# Side-chain replacements in a nanobody against FlgB

The target is the bacterial flagellar basal body rod protein FlgB: MALVGLERALDVLVMRAQVLAGNLANASTPGYLRRDVPFYEAMRTALAGQPLSRVPTRLDMTSAVRGDGNNTTPEKELAALTETSLLYRTILQLTEKGLAQLQAAITEGRRV

The starting binder is a nanobody (VHH): EVQLVESGGGLVQAGGSLRLSCVASGIILSRSFIAWYRQPPGNERDWVATIILGKVYYADSVKGRFTVSRDNAKNTLYLQMNSLEPEDTATYYCWDIGLNIWGQGTLVTVSS

Predicted structure:
Amino acid sequence: MALVGLERALDVLVMRAQVLAGNLANASTPGYLRRDVPFYEAMRTALAGQPLSRVPTRLDMTSAVRGDGNNTTPEKELAALTETSLLYRTILQLTEKGLAQLQAAITEGRRV
Amino acid sequence: EVQLVESGGGLVQAGGSLRLSCVASGIILSRSFIAWYRQPPGNERDWVATIILGKVYYADSVKGRFTVSRDNAKNTLYLQMNSLEPEDTATYYCWDIGLNIWGQGTLVTVSS
């Protein structure tokens, strides 16, 4: 288990959550094009412990565009945010467990 | 157990202000993705605002009038509602997005 990989995954999840919440906040903004994180690629890189100088975000040019030029779908943004929030909590719990295991090893001789 | 408890609702005249509270137990709000929602009588729940760590996103209908803040020491999220309109009449809920846990709601009635 690589703690640095878990911490980098948390950064990806926070960035994605903020991007999705931004899409929701702009669901009525004429001409707004939704953004997302290339999620599987960013998470794979992060969990492998590889450096990410910045979490990538990209405009989504493929979603259907409404009459006002906006391509958000609030229900889809919320569903993605829900998934992202759940994963964030899971990774946070794994990170906290890993830190506790490391602390126990450092305090050598402590009964558990 | 995780619980979210809203309070601060009541009857207020149009143009008035209220501050809602959401007190959490069993989770740490500063490490959670939390949203405010409202349900007008006889209608679907509407998104109001989302706080992701330190950043807040608002629905267009409340921007400039509503402000989310958090008191980490009290593990409490606030929704300050100013310039209230009859259209703001609803039951207001806080929601832990990742755990899909809702509070019981607090009723706000804005009279004309």
């Amino acid at each position: 288990m690589a703690l640095v990989g878990l911490e980098r995954a948390l950064d990806v999840l926070v960035m994605r959550a903020q991007v999705l919440a931004g899409n929701l906040a702009n669901a009525s903004t004429p001409g707004y094009l939704r953004r997302d994180v290339p999620f599987y690629e960013a998470m794979r890189t992060a969990l492998a412990g590889q450096p990410l100088s910045r979490v990538p975000t990209r405009l989504d040019m493929t979603s259907a565009v409404r009459g006002d030029g906006n391509n958000t779908t609030p229900e889809k943004e919320l569903a993605a945010l829900t998934e992202t929030s759940l994963l964030y909590r899971t990774i946070l719990q794994l990170t906290e467990k890993g830190l506790a295991q490391l602390q126990a090893a450092i305090t050598e001789g402590r009964r558990v | 157990e995780v619980q979210l408890v809203e309070s601060g609702g009541g009857l207020v005249q149009a143009g008035g202000s209220l501050r809602l509270s959401c007190v959490a137990s069993g989770i740490i709000l500063s490490r959670s993705f939390i949203a405010w929602y409202r349900q007008p009588p006889g209608n679907e729940r509407d998104w109001v605002a989302t706080i992701i760590l330190g950043k807040v996103y608002y629905a267009d209908s409340v921007k400039g009038r509503f402000t989310v803040s958090r008191d980490n020491a009290k593990n409490t999220l606030y929704l300050q509602m100013n310039s209230l309109e009859p259209e703001d009449t609803a039951t207001y809920y806080c929601w832990d997005i990742g755990l899909n846990i809702w509070g019981q709601g607090t009723l706000v009635t804005v009279s004309s």

The site lies mainly on two helical stretches of FlgB, L13 to A25 and L78 to E96. They mix small residues (A17, A21, G22), larger hydrophobic ones (V14, L81, Y88) and polar or charged ones (Q18, S85, R89, E96). The nanobody meets them with its framework and its three binding loops, CDR1, CDR2 and CDR3. Numbering is sequential along each chain and follows no antibody scheme.

All structures and binding effects described here are computed, not measured. Each candidate makes replacements in the working design, the best binder so far, which is initially the starting sequence.

## Candidate 1: S32P/Y57L

Binder S32 in CDR1 only grazes target R89. Binder Y57 in CDR2 lies against target Q18, A21 and G22 and hydrogen-bonds to the Q18 backbone. What happens with proline and leucine in their places?

Prediction: Computed binding goes down sharply, and the working design stays. No reliable binding arrangement emerges. Proline may constrain the loop and leucine may fit poorly, but this pair cannot separate the effects.

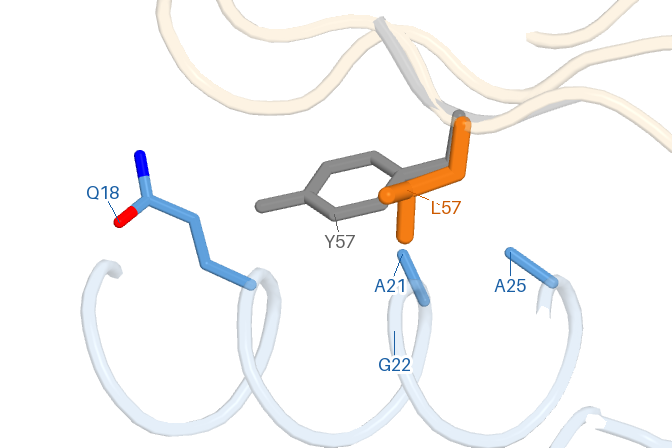
Y57L is overlaid on the earlier pose near target Q18, A21, G22 and A25, with the old side chain gray, the new one orange and target residues blue. Here and below, any dashes link polar atoms that lie close in one sampled model; the description keeps to bonds found in a majority of the models.

## Candidate 2: F33Y/D96T

Binder F33 in CDR1 rests on target A17, S85 and Y88, while binder D96 in CDR3 forms a salt bridge with target R89. How does the complex respond to a hydroxyl on the ring and a neutral threonine in place of the acid?

Prediction: The pair is strongly disfavored by the calculation and is dropped. The nanobody cannot be placed with confidence. Either the lost charge or the added hydroxyl could be responsible.

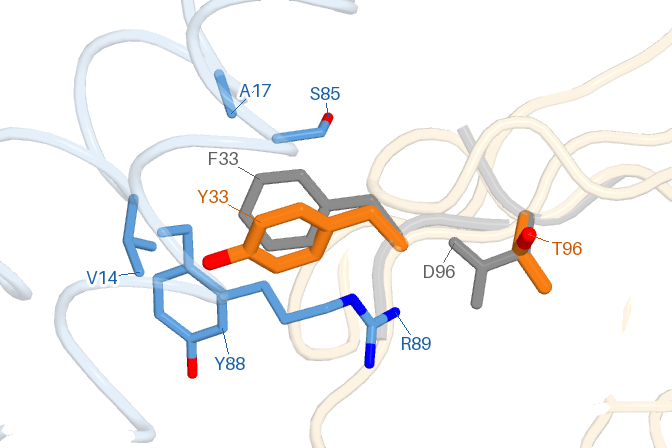
F33Y/D96T is overlaid on the earlier pose beside target V14, A17, S85, Y88 and R89.

## Candidate 3: F33T

Threonine is small, branched and partly polar. What does it do in place of the binder's F33 ring, which meets target A17, S85 and Y88?

Prediction: This candidate scores far below the working design and is set aside. Its position on FlgB is uncertain. Threonine probably supplies too little hydrophobic surface to span the two helices.

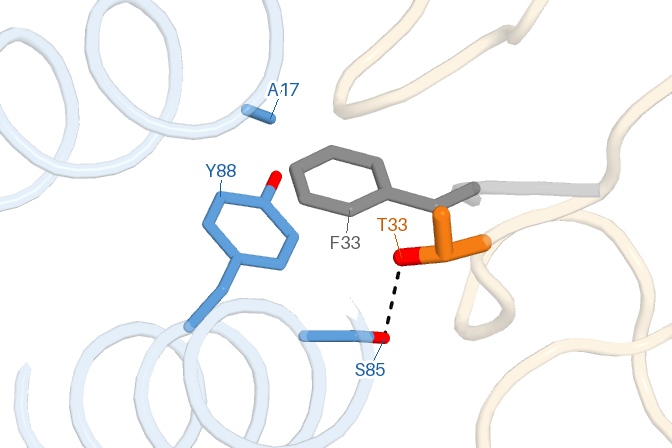
F33T is shown with target A17, S85 and Y88.

## Candidate 4: I97K

Binder I97 in CDR3 sits against target L81, T82 and S85. What follows when it becomes a long, positively charged lysine?

Prediction: The replacement is predicted to be very harmful and is not kept. There is no dependable model of the new contacts. A likely cost is putting a charge where a compact nonpolar group lies against the helix.

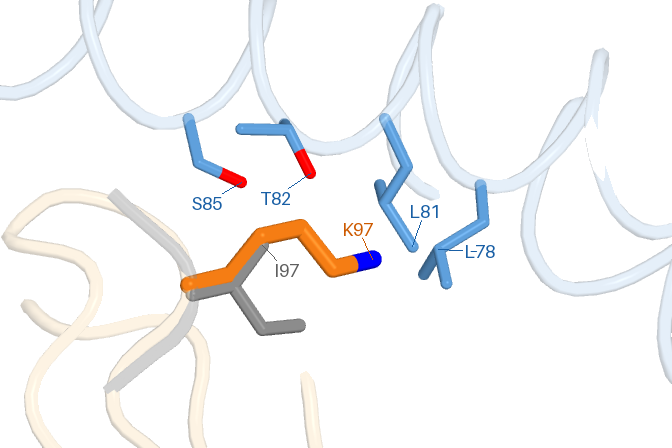
I97K is overlaid on the earlier pose near target L78, L81, T82 and S85.

## Candidate 5: Y57L

Binder Y57 covers target Q18, A21 and G22 and bonds to the Q18 backbone. How does leucine fare when binder S32 is left alone?

Prediction: Y57L is predicted to destabilize the complex greatly, so tyrosine stays. No clear docking arrangement is found, and this replacement alone could account for candidate 1. Branched leucine may sit less well than a flat ring over small target residues.

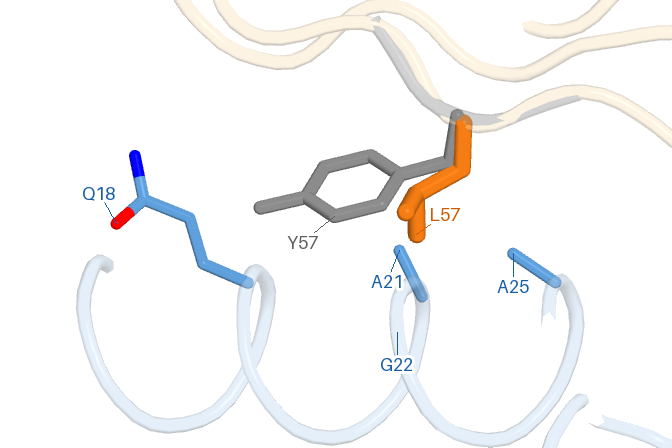
Y57L is superimposed on the earlier pose with target Q18, A21, G22 and A25.

## Candidate 6: F33Y

Tyrosine keeps the ring that binder F33 presents to target A17, S85 and Y88. What is the effect of its hydroxyl alone?

Prediction: Computed binding falls steeply, and phenylalanine is retained. The binding geometry is unresolved, but the hydroxyl plausibly crowds the site or is buried without a partner. Candidate 2 therefore tells us little about D96T.

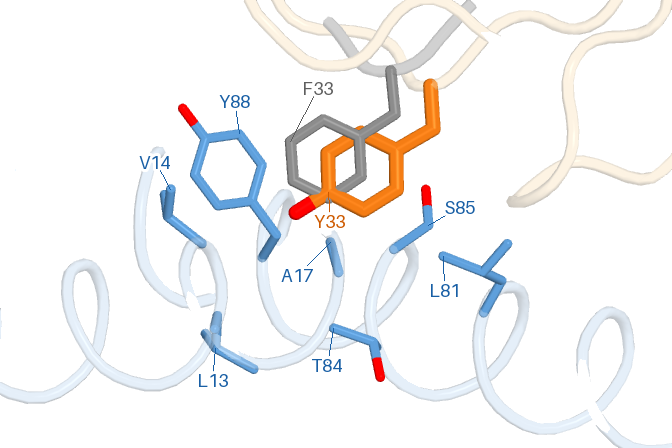
F33Y is shown among target L13, V14, A17, L81, T84, S85 and Y88.

## Candidate 7: L53E

Binder L53 in CDR2 makes a hydrophobic contact with target V14. What happens when negatively charged glutamate takes over?

Prediction: L53E is predicted to be helpful and enters the working design. Binder E53 still touches target V14, and the backbone of binder I52 gains a hydrogen bond to target Q18. Glutamate's carbon stem may preserve the contact while the loop adjusts.

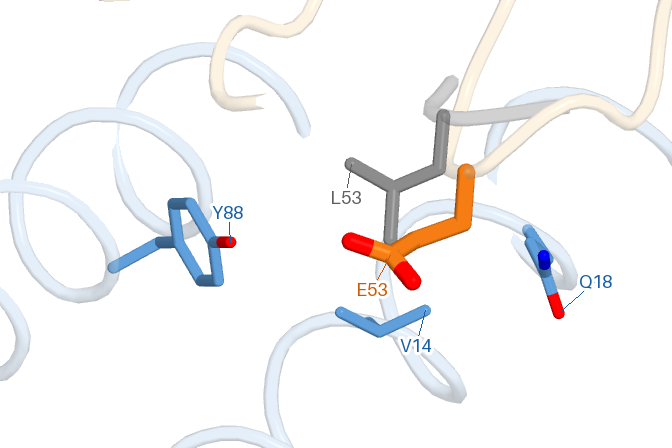
L53E is shown with target V14, Q18 and Y88.

## Candidate 8: F33Y/I52Q/Y58L

Binder F33 meets target A17, S85 and Y88. In CDR2, binder I52 contacts target A17 and Q18, with a backbone bond to the latter, and binder Y58 brushes target A25. How do tyrosine, glutamine and leucine perform in these places?

Prediction: The combination scores far below the working design and is discarded. The nanobody docks differently: its Y33 hydrogen-bonds to target D11 and touches V14, while its Q52 and L58 find no lasting partners. F33Y, already disfavored alone, may be enough to explain this.

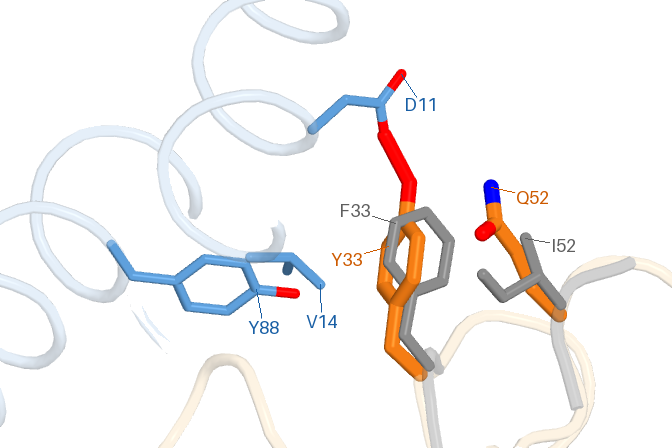
F33Y/I52Q is shown with the binders superimposed near target D11, V14 and Y88.

## Candidate 9: F33R/E53D/I97Q

Binder F33 lies on target A17, S85 and Y88, binder E53 on target V14, and binder I97 on target L81 and T82. What comes of introducing arginine, a shorter acid and glutamine?

Prediction: The calculation heavily disfavors the set, and none of it is kept. No trustworthy placement results. Making two hydrophobic contact residues charged or polar is a plausible cause, though the individual effects are unknown.

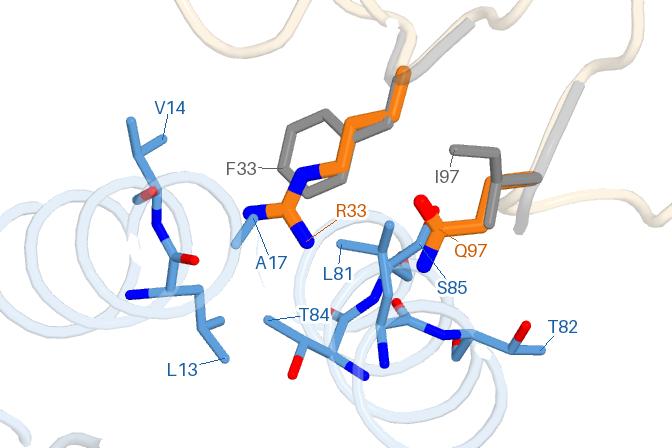
F33R/I97Q is overlaid on the earlier pose with target L13, V14, A17, L81, T82, T84 and S85.

## Candidate 10: R31G/Y58R/G98A

Binder R31 in CDR1 leans on target L92 and forms a salt bridge with target E96. Binder Y58 skims target A25, and the backbone of binder G98 in CDR3 hydrogen-bonds to target S85. Which way do glycine, arginine and alanine move computed binding?

Prediction: It goes far down, leaving the working design unchanged. The modelled complex is too uncertain to read. Glycine cannot make the salt bridge, which may matter, but either accompanying replacement could contribute.

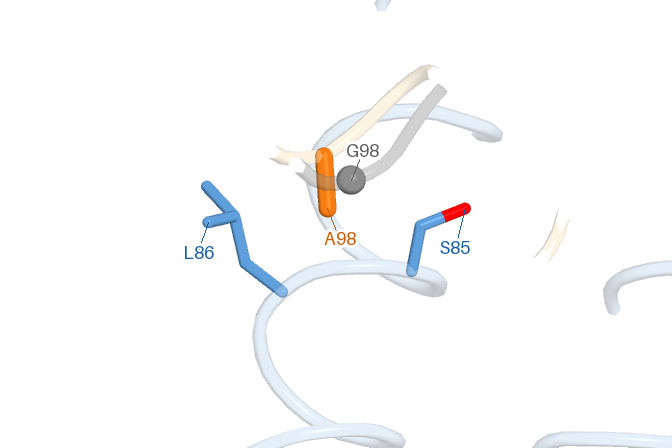
G98A is shown beside target S85 and L86.

## Candidate 11: R31P/K55V/Y58I

Binder R31 engages target L92 and E96, whereas binder K55 and Y58 in CDR2 only graze target Q18 and A25, respectively. What happens when all three become nonpolar?

Prediction: These replacements are predicted to be very harmful and are left behind. The nanobody shifts to another arrangement, in which its P31 has no persistent contact and its V55 and I58 just reach target Q101 and K97. Losing the arginine is again a possible cause, but it is not isolated.

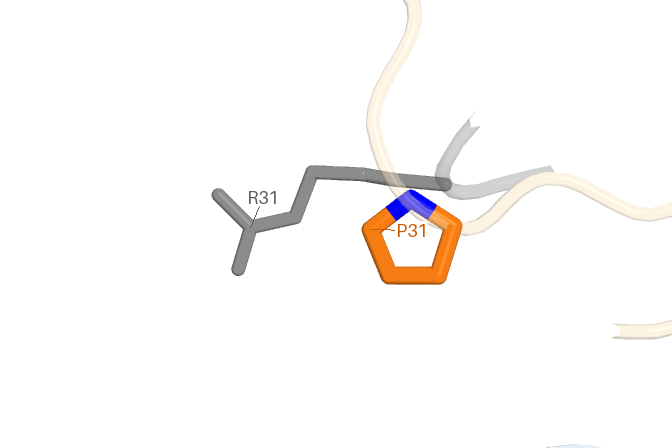
R31P is shown with the binders superimposed and no target residue near enough to draw.

## Candidate 12: Y57L

With E53 in the binder, its Y57 still rests on target Q18, A21 and G22. How does leucine do in this setting?

Prediction: It again scores far below the working design and is rejected, with no well-defined complex. The repeat suggests a poor fit for leucine whether binder position 53 holds leucine or glutamate.

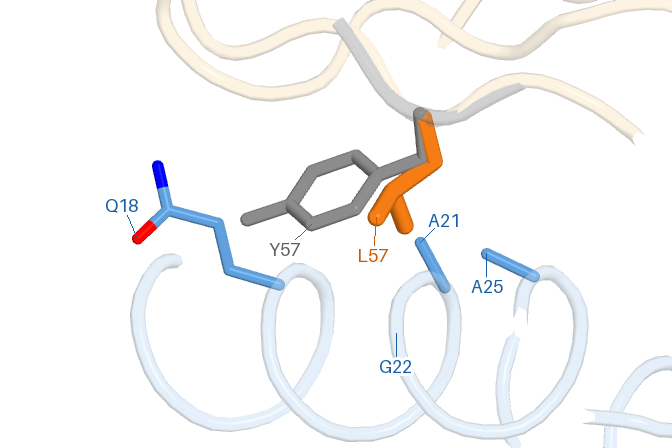
Y57L is laid over the earlier pose beside target Q18, A21, G22 and A25.

## Candidate 13: Y57A/W95Q

Binder Y57 covers target Q18, A21 and G22, and binder W95 in CDR3 touches target L78. What results from exchanging these aromatics for alanine and glutamine?

Prediction: The pair is favored by the calculation and joins the working design. Binder A57 touches target A21, while binder Q95 has no stable contact. Binder T50 now also reaches target A21, and framework K63 hydrogen-bonds to the target's A25 backbone.

Smaller side chains may let the nanobody settle differently against the helix, although neither replacement can be credited alone. Leucine's trouble at position 57 may thus concern its shape more than the missing ring.

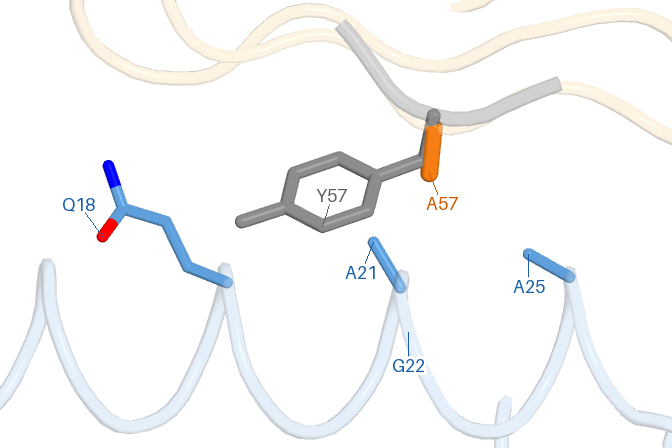
Y57A is shown with target Q18, A21, G22 and A25.

## Candidate 14: T50I/E53L/A57Y

In CDR2, binder T50 and A57 both touch target A21, and binder E53 touches target V14. What happens when position 50 becomes isoleucine and the other two regain their starting residues?

Prediction: Computed binding goes up, and all three are carried forward alongside Q95. Binder I50 reaches target L81, and binder L53 keeps the contact with target V14. Binder Y57 spreads over target Q18, A21, G22 and A25 and bonds to the Q18 backbone.

Elsewhere, the binder's R31 backbone gains a hydrogen bond to target Y88 and its S32 gains one to target R89, while its I52 loses the bond to target Q18. Broader packing across both helices probably explains the gain, which belongs to the set as a whole.

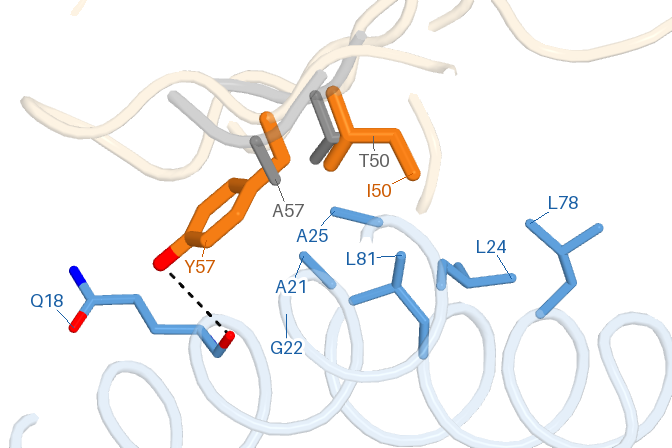
T50I/A57Y is shown among target Q18, A21, G22, L24, A25, L78 and L81.

## Candidate 15: Y57F/D96E/G98D

Binder Y57 bonds to the target's Q18 backbone and covers Q18, A21, G22 and A25. Binder D96 pairs with target R89, and binder G98 lightly touches target T82, S85 and L86. What is the net effect of removing the hydroxyl, lengthening one acid and adding another?

Prediction: The set is predicted to destabilize the complex and is not adopted. Binder F57 loses the hydrogen bond and the contact with target A25, and binder E96 has no steady partner. Binder D98 takes over the salt bridge to target R89, lies against S85, L86 and R89, and bonds to S85 through its own backbone.

Binder I50 gains contact with target A21, but binder S32 loses its bond to target R89. The relocated charge pair apparently does not make up for the losses.

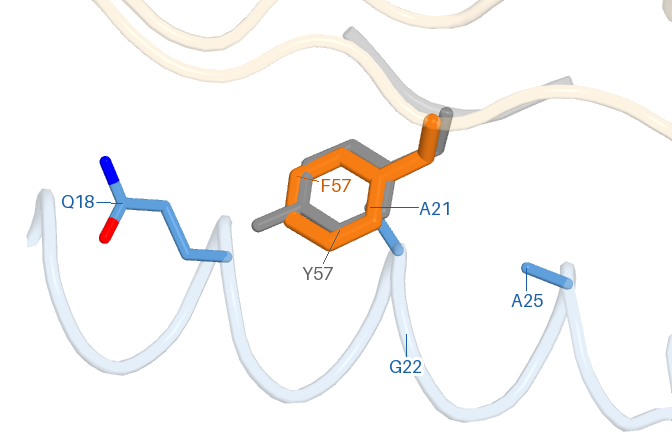
Y57F is shown with target Q18, A21, G22 and A25.

## Candidate 16: F33L/Y57F

Binder F33 now contacts target V14, A17, S85 and Y88. Binder Y57 lies along target Q18, A21, G22 and A25, bonded to the Q18 backbone. How do leucine and phenylalanine compare?

Prediction: The pair is predicted to be harmless, scoring about level with the working design, which stays. Binder L33 retains target S85 and Y88, and binder F57 retains target Q18, A21 and G22 without the hydrogen bond. Binder I50 gains target A21 and binder I52 regains its backbone bond to target Q18, perhaps offsetting the losses.

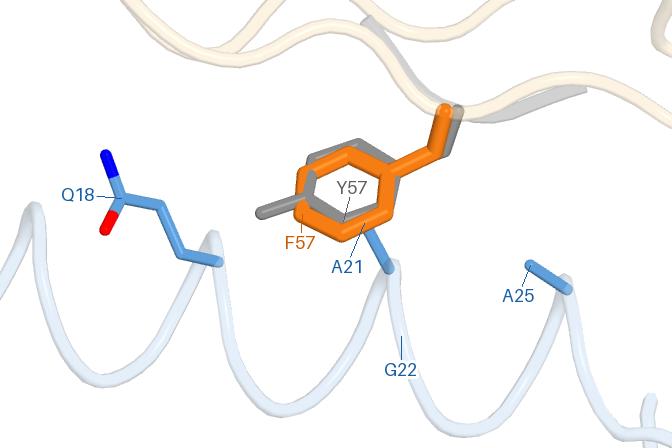
Y57F is drawn beside target Q18, A21, G22 and A25.

## Candidate 17: F33T

Binder F33 rests on target V14, A17, S85 and Y88. How does threonine fare now that the binder carries I50 and Q95?

Prediction: It is strongly disfavored by the calculation, and F33 stays. Binder T33 hydrogen-bonds to target S85 and binder I97 gains target T82, but the ring's packing disappears. Binder R31 and Y57 lose their hydrogen bonds to target Y88 and Q18, and binder K55 loses contact with target Q18. A polar bond seems a poor substitute for hydrophobic bulk here.

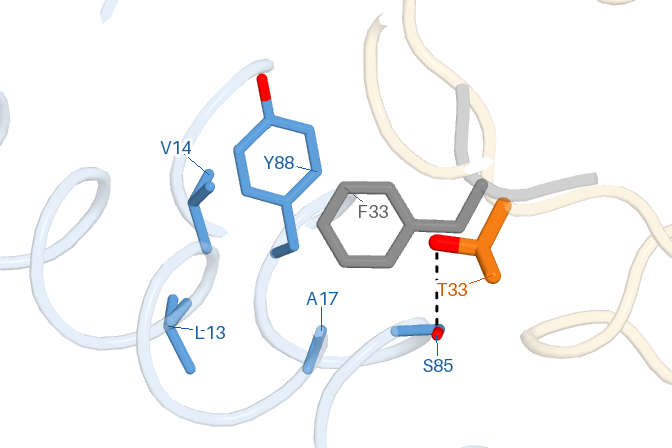
F33T is shown with target L13, V14, A17, S85 and Y88.

## The final design and what FlgB wants

The best design overall is candidate 14: EVQLVESGGGLVQAGGSLRLSCVASGIILSRSFIAWYRQPPGNERDWVAIIILGKVYYADSVKGRFTVSRDNAKNTLYLQMNSLEPEDTATYYCQDIGLNIWGQGTLVTVSS

It differs from the start only by T50I/W95Q, yet its predicted binding is far better and its interface is modelled with confidence.

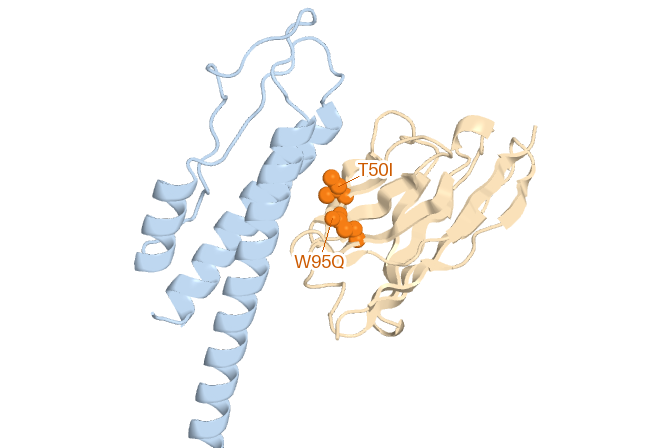
The whole final complex is shown with the target pale blue, the binder pale orange and the side chains that differ from the start as orange spheres.

The predictions favor hydrophobic coverage of both target helices. Binder position 33 calls for a sizeable nonpolar side chain: phenylalanine is retained, leucine is tolerated alongside Y57F, and threonine and tyrosine are strongly disfavored. Binder I50 and I97 meet target L81, and framework W47, never varied, covers target L24 and A25.

At binder position 57, a flat ring appears to suit the small residues around target A21 and G22, though alanine is accepted together with W95Q. Position 53 can touch target V14 with either leucine or glutamate, and position 95 does not need tryptophan.

Around this core, the favored designs keep salt bridges from binder R31 to target E96 and from binder D96 to target R89, although neither is tested alone. The calculations argue most clearly against polar side chains at binder position 33, leucine at 57 and lysine at 97.